Editing a minibinder against an RHS repeat protein

The target was an RHS repeat protein from a Verrucomicrobiae bacterium, or possibly one domain of it: MKLPTIAPQYLGTGLATGLEHRFRYVARLSNNSGGQNGNSWIVTSLPYLHYSEETIDDMPAEVILMGMGGSQWEWVTGTGYVGRYGTRRRLEESGGDFRVFSPDGAVSTFVGPSADAGVRGRIASSVNASGVTTTVTYDSNQRISSEIRTDPETGNQAGLHYEFETDGVHTGRILSVEKRLVVSGVTHGVHRWAFTYHDGTDSAGSLNDLKTAEELVWDSSQYAWADAGKRYFR

The starting design was a helical minibinder of 76 residues: MDKYLTRYLGVLVLIDFVEDNGLYEKLNYKDLKEDFEKVQKKAEEYKDGSKEILEEIEKNLKELKNRIDEVYEKSQ

In silico complex, binder last:
């Protein structure tokens, strides 16, 4: 039986809105994700905190939110974290983790600065003002495996699911990111990114530079993934 | 190299803030963005991150931040 094309209607009201894999080139700067989308690329659809190495009162002197439109804070003795440039977000430390409070009522939780470099600053979860929880799951190698939003009333889900290269020269690089919907317990793949990386043997790029990024969409009438565009990178 | 990375990310996030809040004319955004793009291009040309190049980039980022801070203070 072919699955009907019901996902847009069902989830067009917000659960899947804005849930997409996004990535941005940042010259010669790695983020806490370690170039998982190729050298010098960061995954901007996964917000993270950057903690300065400089500290005041054993707290990072500066904290920078990457993603979510960005925010910056500085630690002020006697006050706590003070936002820069008029951000309306608050930053608070609790139990070693850091929380970002957004003016719309959302709260996002990030791993604190005392964690290992590969883990610190990564997002663990968020809850929006309506109680929709986003849970971020990581595998045993500390690579993201999923980001899943759950509707608390129906239990339906919208999520991004990650596949990584696990051996060879591209170990630790994202092979694909698939958007899935869970509707009444049935899982539907709807959109996918697929990535390749330079192996260092051609003249167009260094080892693990991003080589191609391909978008695919599920075509339920053909029961197959259909190409929606492919980009080549040097 | 933390000083470089923290300052780079701070300016990157600030450019996004300018765009989101419509501060283009107050901050002379076109010149600011062009100057930041020059810093990005220079960083791309020196993949090894030599100390001299990183210090130049940090200096330029500090100057950009100071320009932004000054305009922001005047807009209060």

The site combined strands and loops. The binder's first helix lay across target strand residues Arg24, His50, Ile64, Met66 and Gln72. Its third helix sat beside the target loop from Val26 to Leu29, and its fourth met the loop around Tyr85.

All the structures and binding effects described here were computed rather than measured. Each variant was made from, and compared with, the best design up to that point, called the parent.

Variant 1. With Leu9→Gly, the binder was predicted to associate less readily than the parent. Leu9, on the first helix, had rested against target His50, Ile64 and Met66, whereas the glycine could not be placed with confidence. Glycine has no side chain to cover that patch and tends to loosen helices, so either effect may have contributed.

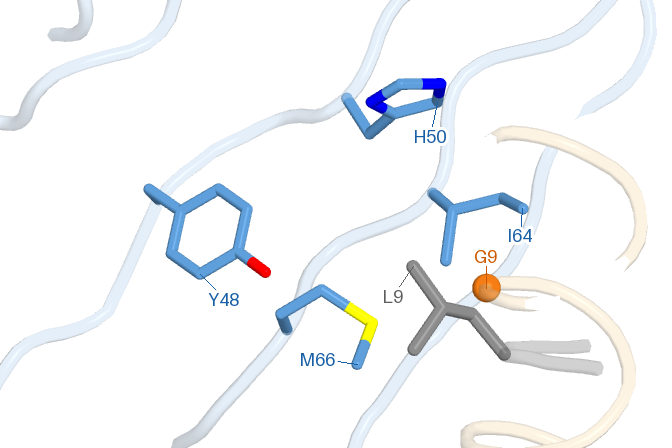
Leu9→Gly, with the old side chain in gray, the new residue in orange, and target Tyr48, His50, Ile64 and Met66 in blue. The close-ups each come from a single predicted structure, whose polar contacts are dashed; the description keeps to bonds found in a majority of the models.

Variant 2. Ala43→Ile: a far better predicted binder, and the new parent. On the third helix, alanine had only grazed target Ala27 and Arg28, while isoleucine packed against both, probably filling spare room beside the loop. Elsewhere, binder Leu9 gained contact with target Leu29 as binder Tyr4 lost it, and binder Asp2 lost its packing and hydrogen bond with target Glu53.

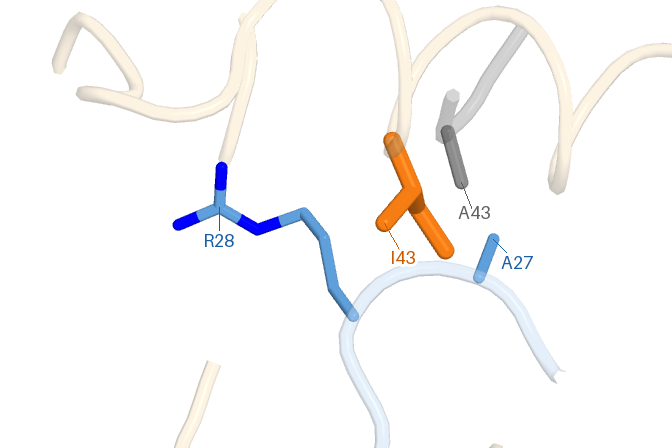
Ala43→Ile beside target Ala27 and Arg28.

Variant 3. In terms of predicted binding, Tyr8→Leu made the design far inferior to the parent. From the first helix, tyrosine had leaned on target Val26 and hydrogen-bonded to the backbone of Ala27. Leucine touched target Leu29 instead. A hydrophobic side chain was apparently insufficient without the ring's reach and its hydroxyl.

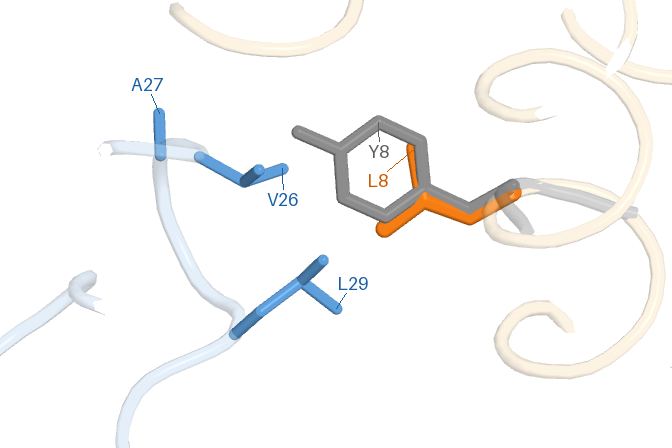
Tyr8→Leu with target Val26, Ala27 and Leu29.

Variant 4. The Asn66→Asp design was expected to associate more readily than the parent, and replaced it. Neither side chain at this fourth-helix position kept a lasting contact with the target, although binder Asp2 regained its packing against target Glu53. The edit added negative charge, but the contacts did not clearly explain the gain.

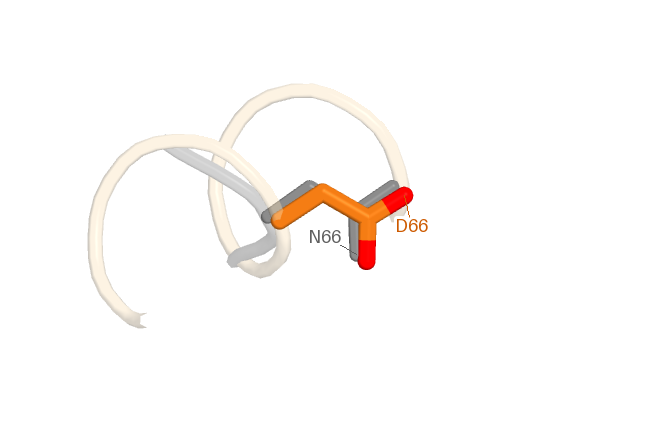
Asn66→Asp, with no target residue near enough to show.

Variant 5. Leu14→Phe: a better binder by prediction, and the edit was carried forward. Both residues packed from the first helix against target Tyr85. With the partner unchanged, the likely difference was fit, since a flat aromatic ring can meet a tyrosine over a broader surface than leucine can.

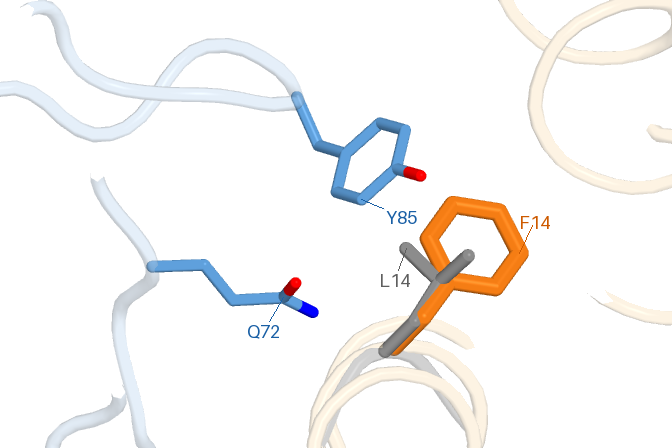
Leu14→Phe near target Gln72 and Tyr85.

Variant 6. For computed binding, Asp2→Glu left the design on par with the parent, which was retained. Asp2, at the start of the first helix, had pressed against the similarly charged target Glu53. Glutamate hardly reached it, so any relief from repulsion may have been offset by lost packing.

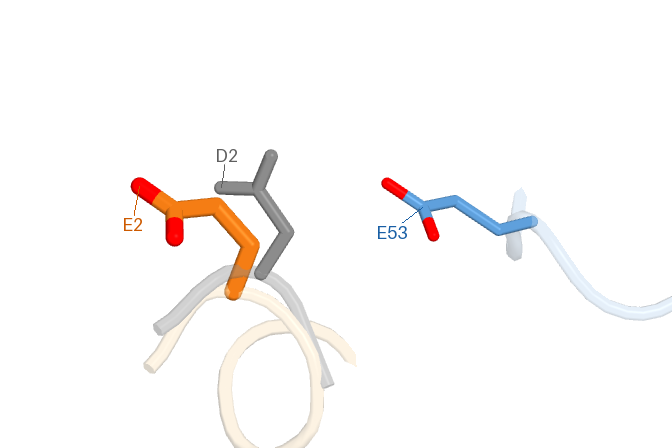
Asp2→Glu beside target Glu53.

Variant 7. With Asp48→Tyr, the binder was modelled to associate about as readily as the parent, and the edit was not kept. This loop aspartate had just brushed target Arg28, and tyrosine found no stable partner. Binder Tyr8 gained packing on target Ala27, while binder Tyr46 lost its backbone hydrogen bond to target Arg28.

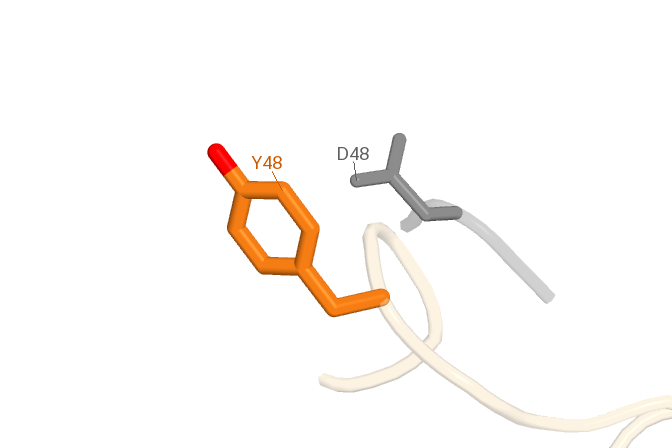
Asp48→Tyr, with the old binder overlaid on the new pose and no target residue close enough to draw.

Variant 8. Lys47→Arg: essentially no change in predicted binding, so the parent stayed. The loop lysine had scarcely met target Arg28, whereas arginine packed against it and formed a backbone hydrogen bond. However, this brought positive charges together, and binder Tyr46 lost its own bond to Arg28. The gains and costs plausibly cancelled.

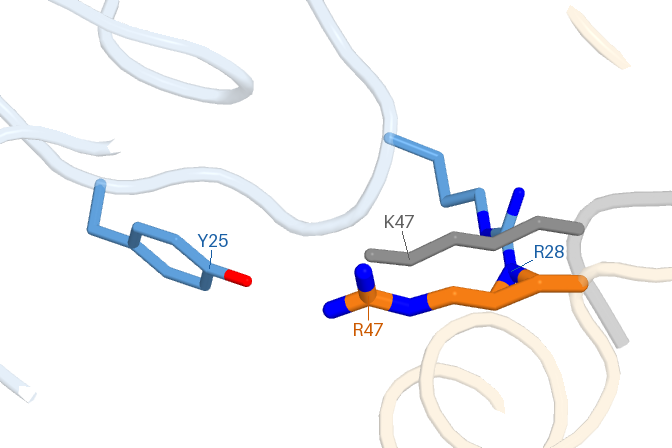
Lys47→Arg with target Tyr25 and Arg28.

Variant 9. In expected binding, Val13→Glu made the design inferior to the parent. Valine, on the first helix, had nestled against target Ile64, Gly70, Ser71 and Gln72. Glutamate kept those neighbours and added hydrogen bonds to Gln72 and the Ser71 backbone. These probably failed to repay the cost of stripping water from a charged group.

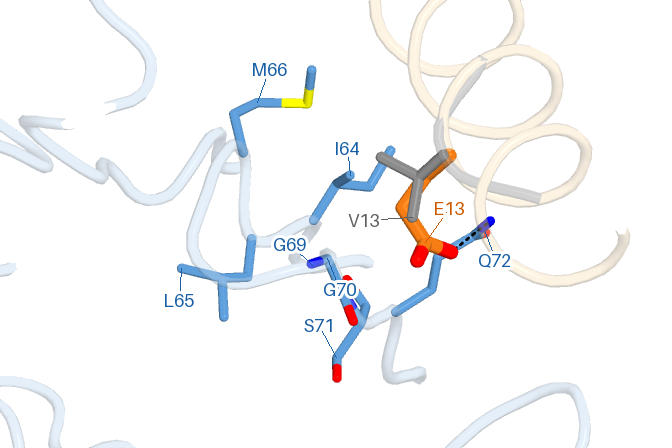
Val13→Glu among target residues including Ile64, Gly70, Ser71 and Gln72.

Variant 10. The Phe14→Thr design was predicted to associate less readily than the parent. Threonine hydrogen-bonded to target Gln72 but gave up phenylalanine's packing against target Tyr85. Covering that tyrosine seemed to be worth more than the new polar contact.

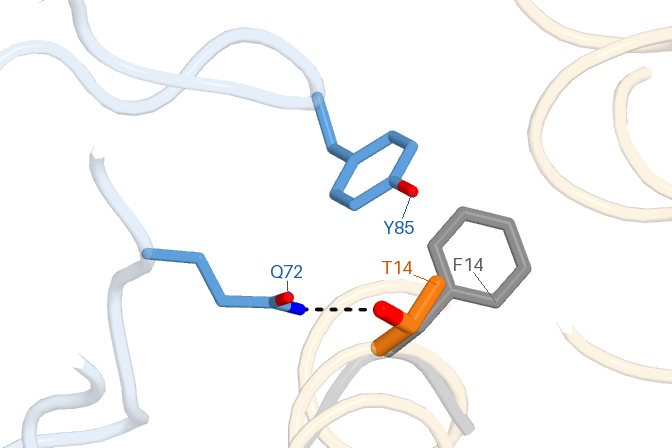
Phe14→Thr near target Gln72 and Tyr85.

Variant 11. Phe14→His: no appreciable change in computed binding, and phenylalanine stayed. Histidine preserved the packing on target Tyr85, while binder Tyr46 traded its backbone hydrogen bond to target Arg28 for packing. Alongside the leucine and threonine results, this suggested that position 14 favored a flat ring, even a fairly polar one.

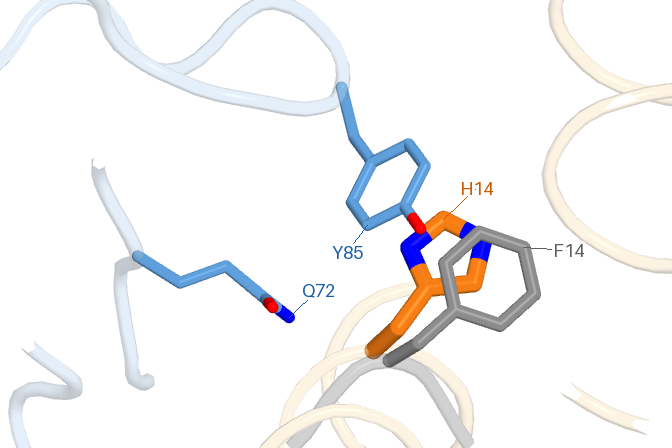
Phe14→His with target Gln72 and Tyr85.

Variant 12. As far as predicted binding went, Tyr46→Ala was level with the parent and was not adopted. This loop tyrosine had hydrogen-bonded through its backbone to target Arg28, which alanine only skimmed. Neither that bond nor the large side chain appeared to contribute much.

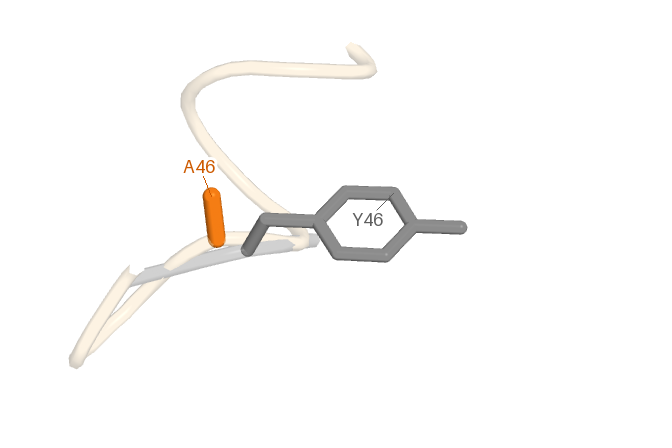
Tyr46→Ala, with no target residue within drawing distance.

Variant 13. With Leu5→Phe, the binder was expected to associate about as readily as the parent, so leucine remained. From the first helix, leucine had touched target His50, and phenylalanine reached target Leu29 as well. There was evidently room for a ring, but no clear reward for the extra contact.

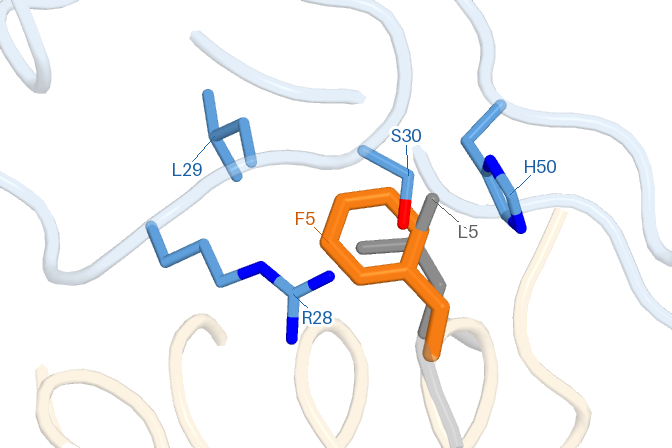
Leu5→Phe with target Arg28, Leu29, Ser30 and His50.

Variant 14. Gln40→Leu: a worse predicted binder. Both residues at this third-helix position made only glancing contact with target Ala27. One turn along, however, binder Glu44 lost its hydrogen bond to target Tyr25. Glutamine may therefore have helped indirectly, by keeping its neighbour in place.

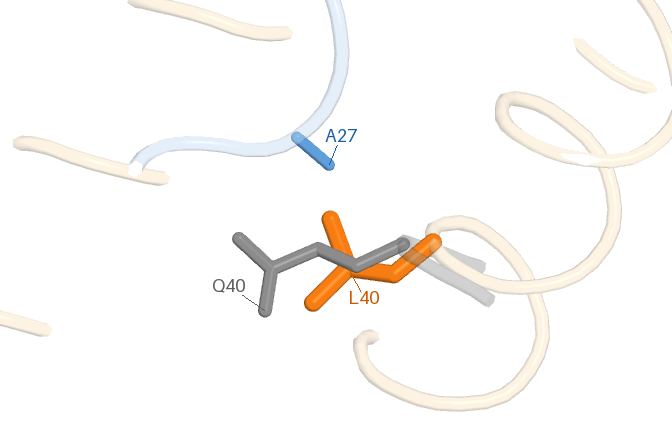
Gln40→Leu beside target Ala27.

Variant 15. In modelled binding, Val13→Leu was on par with the parent, which again stayed. Leucine kept valine's contacts with target Ile64, Gly70 and Gln72, and exchanged Ser71 for Met66. Set against the glutamate result, this implied that nonpolar character mattered more here than exact shape.

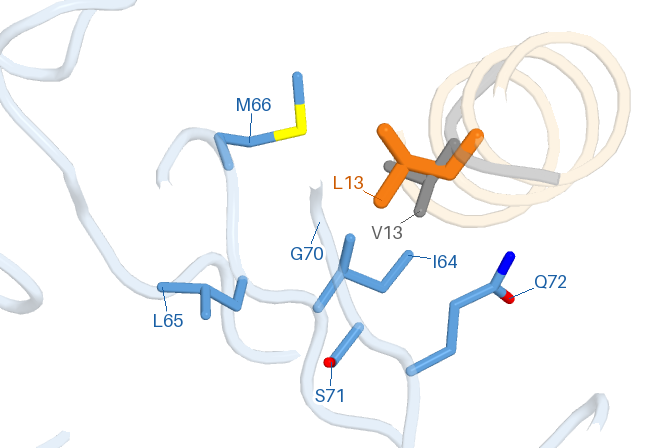
Val13→Leu among target residues including Ile64, Met66, Gly70, Ser71 and Gln72.

Variant 16. The Asp16→Ala design was computed to associate far less readily than the parent. Asp16, on the first helix, had formed a salt bridge with target Arg24, and alanine made no sustained contact. Binder Tyr8 also lost its hold on target Val26 and Ala27, as did binder Leu9 on target Leu29. The charge pair thus seemed to help seat the helix against the target loop.

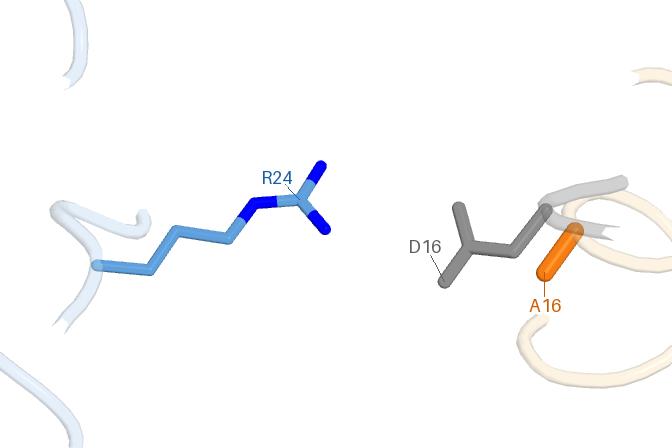
Asp16→Ala beside target Arg24.

Variant 17. Ile43→Asn: a worse binder, according to the prediction. In this parent, isoleucine packed against target Arg28. Asparagine touched target Arg28 and Leu29 and hydrogen-bonded to the Arg28 backbone, and binder Tyr8 also reached Leu29. The added contacts did not explain the decline, but the alanine and asparagine results together pointed to a preference for nonpolar bulk.

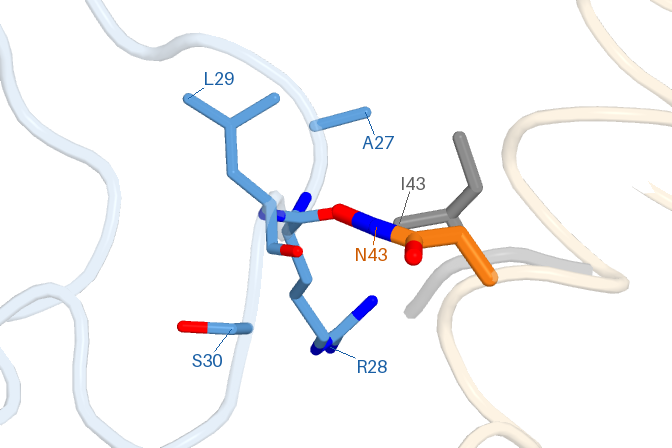
Ile43→Asn with target Ala27, Arg28, Leu29 and Ser30.

Variant 18. In terms of binding the target, Tyr8→Val was predicted to be far inferior to the parent. Like leucine before it, valine touched target Leu29 and lost tyrosine's contacts with Val26 and the Ala27 backbone. Binder Leu9 also parted from target Leu29, binder Ile43 from target Arg28, and binder Glu44 lost its hydrogen bond to target Tyr25. Tyrosine probably helped position both the first and third helices against this stretch.

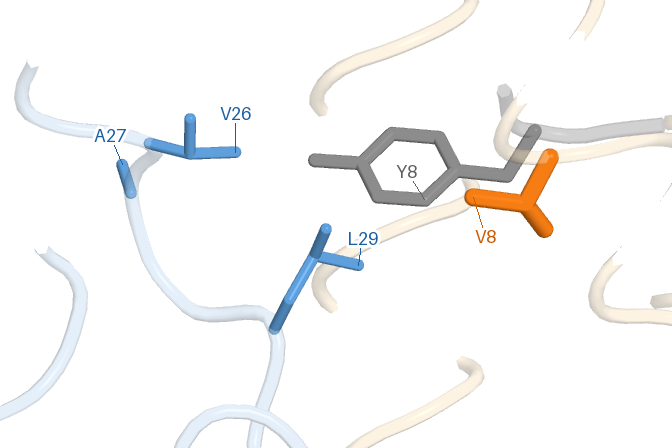
Tyr8→Val with target Val26, Ala27 and Leu29.

The best design overall carried Leu14→Phe/Ala43→Ile/Asn66→Asp. It had a confidently modelled interface and was predicted to bind far better than the starting design. Its sequence was: MDKYLTRYLGVLVFIDFVEDNGLYEKLNYKDLKEDFEKVQKKIEEYKDGSKEILEEIEKNLKELKDRIDEVYEKSQ

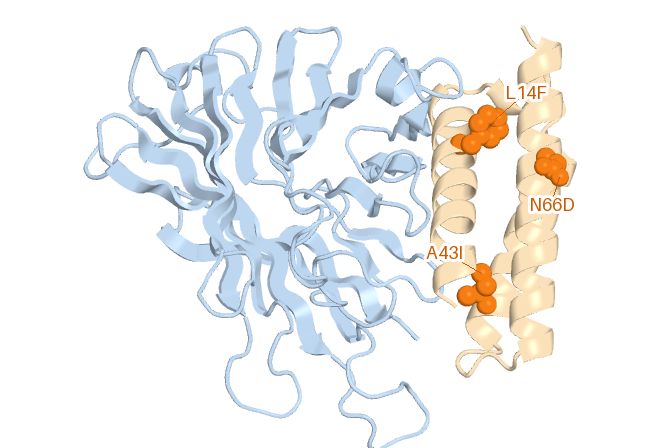
The whole final complex, with the target in pale blue, the binder in pale orange, and the side chains from Leu14→Phe/Ala43→Ile/Asn66→Asp as orange spheres.

So what did this target want from a binder? Above all, the predictions favored a first helix with Tyr8 reaching target Val26 and the Ala27 backbone, and Asp16 pairing with target Arg24. Between them, they favored Leu9 over target His50, Ile64 and Met66, valine or leucine at position 13, and an aromatic ring at 14 against target Tyr85. On the third helix, they favored bulky, nonpolar Ile43 beside target Arg28, with glutamine retained at 40. On the fourth, Asp66 helped for unclear reasons, while Ile68, Asp69 and Tyr72 met the target's Tyr85 loop but were never edited.

The edits tried at binder positions 2, 5, 46, 47 and 48 made little predicted difference. What the predictions argued against was replacing Tyr8 with an aliphatic residue, cutting back Leu9 or Asp16, or putting a charge at 13 or a small polar side chain at 14 or 43. At each of those last positions, a polar replacement gained hydrogen bonding and was still predicted to bind worse.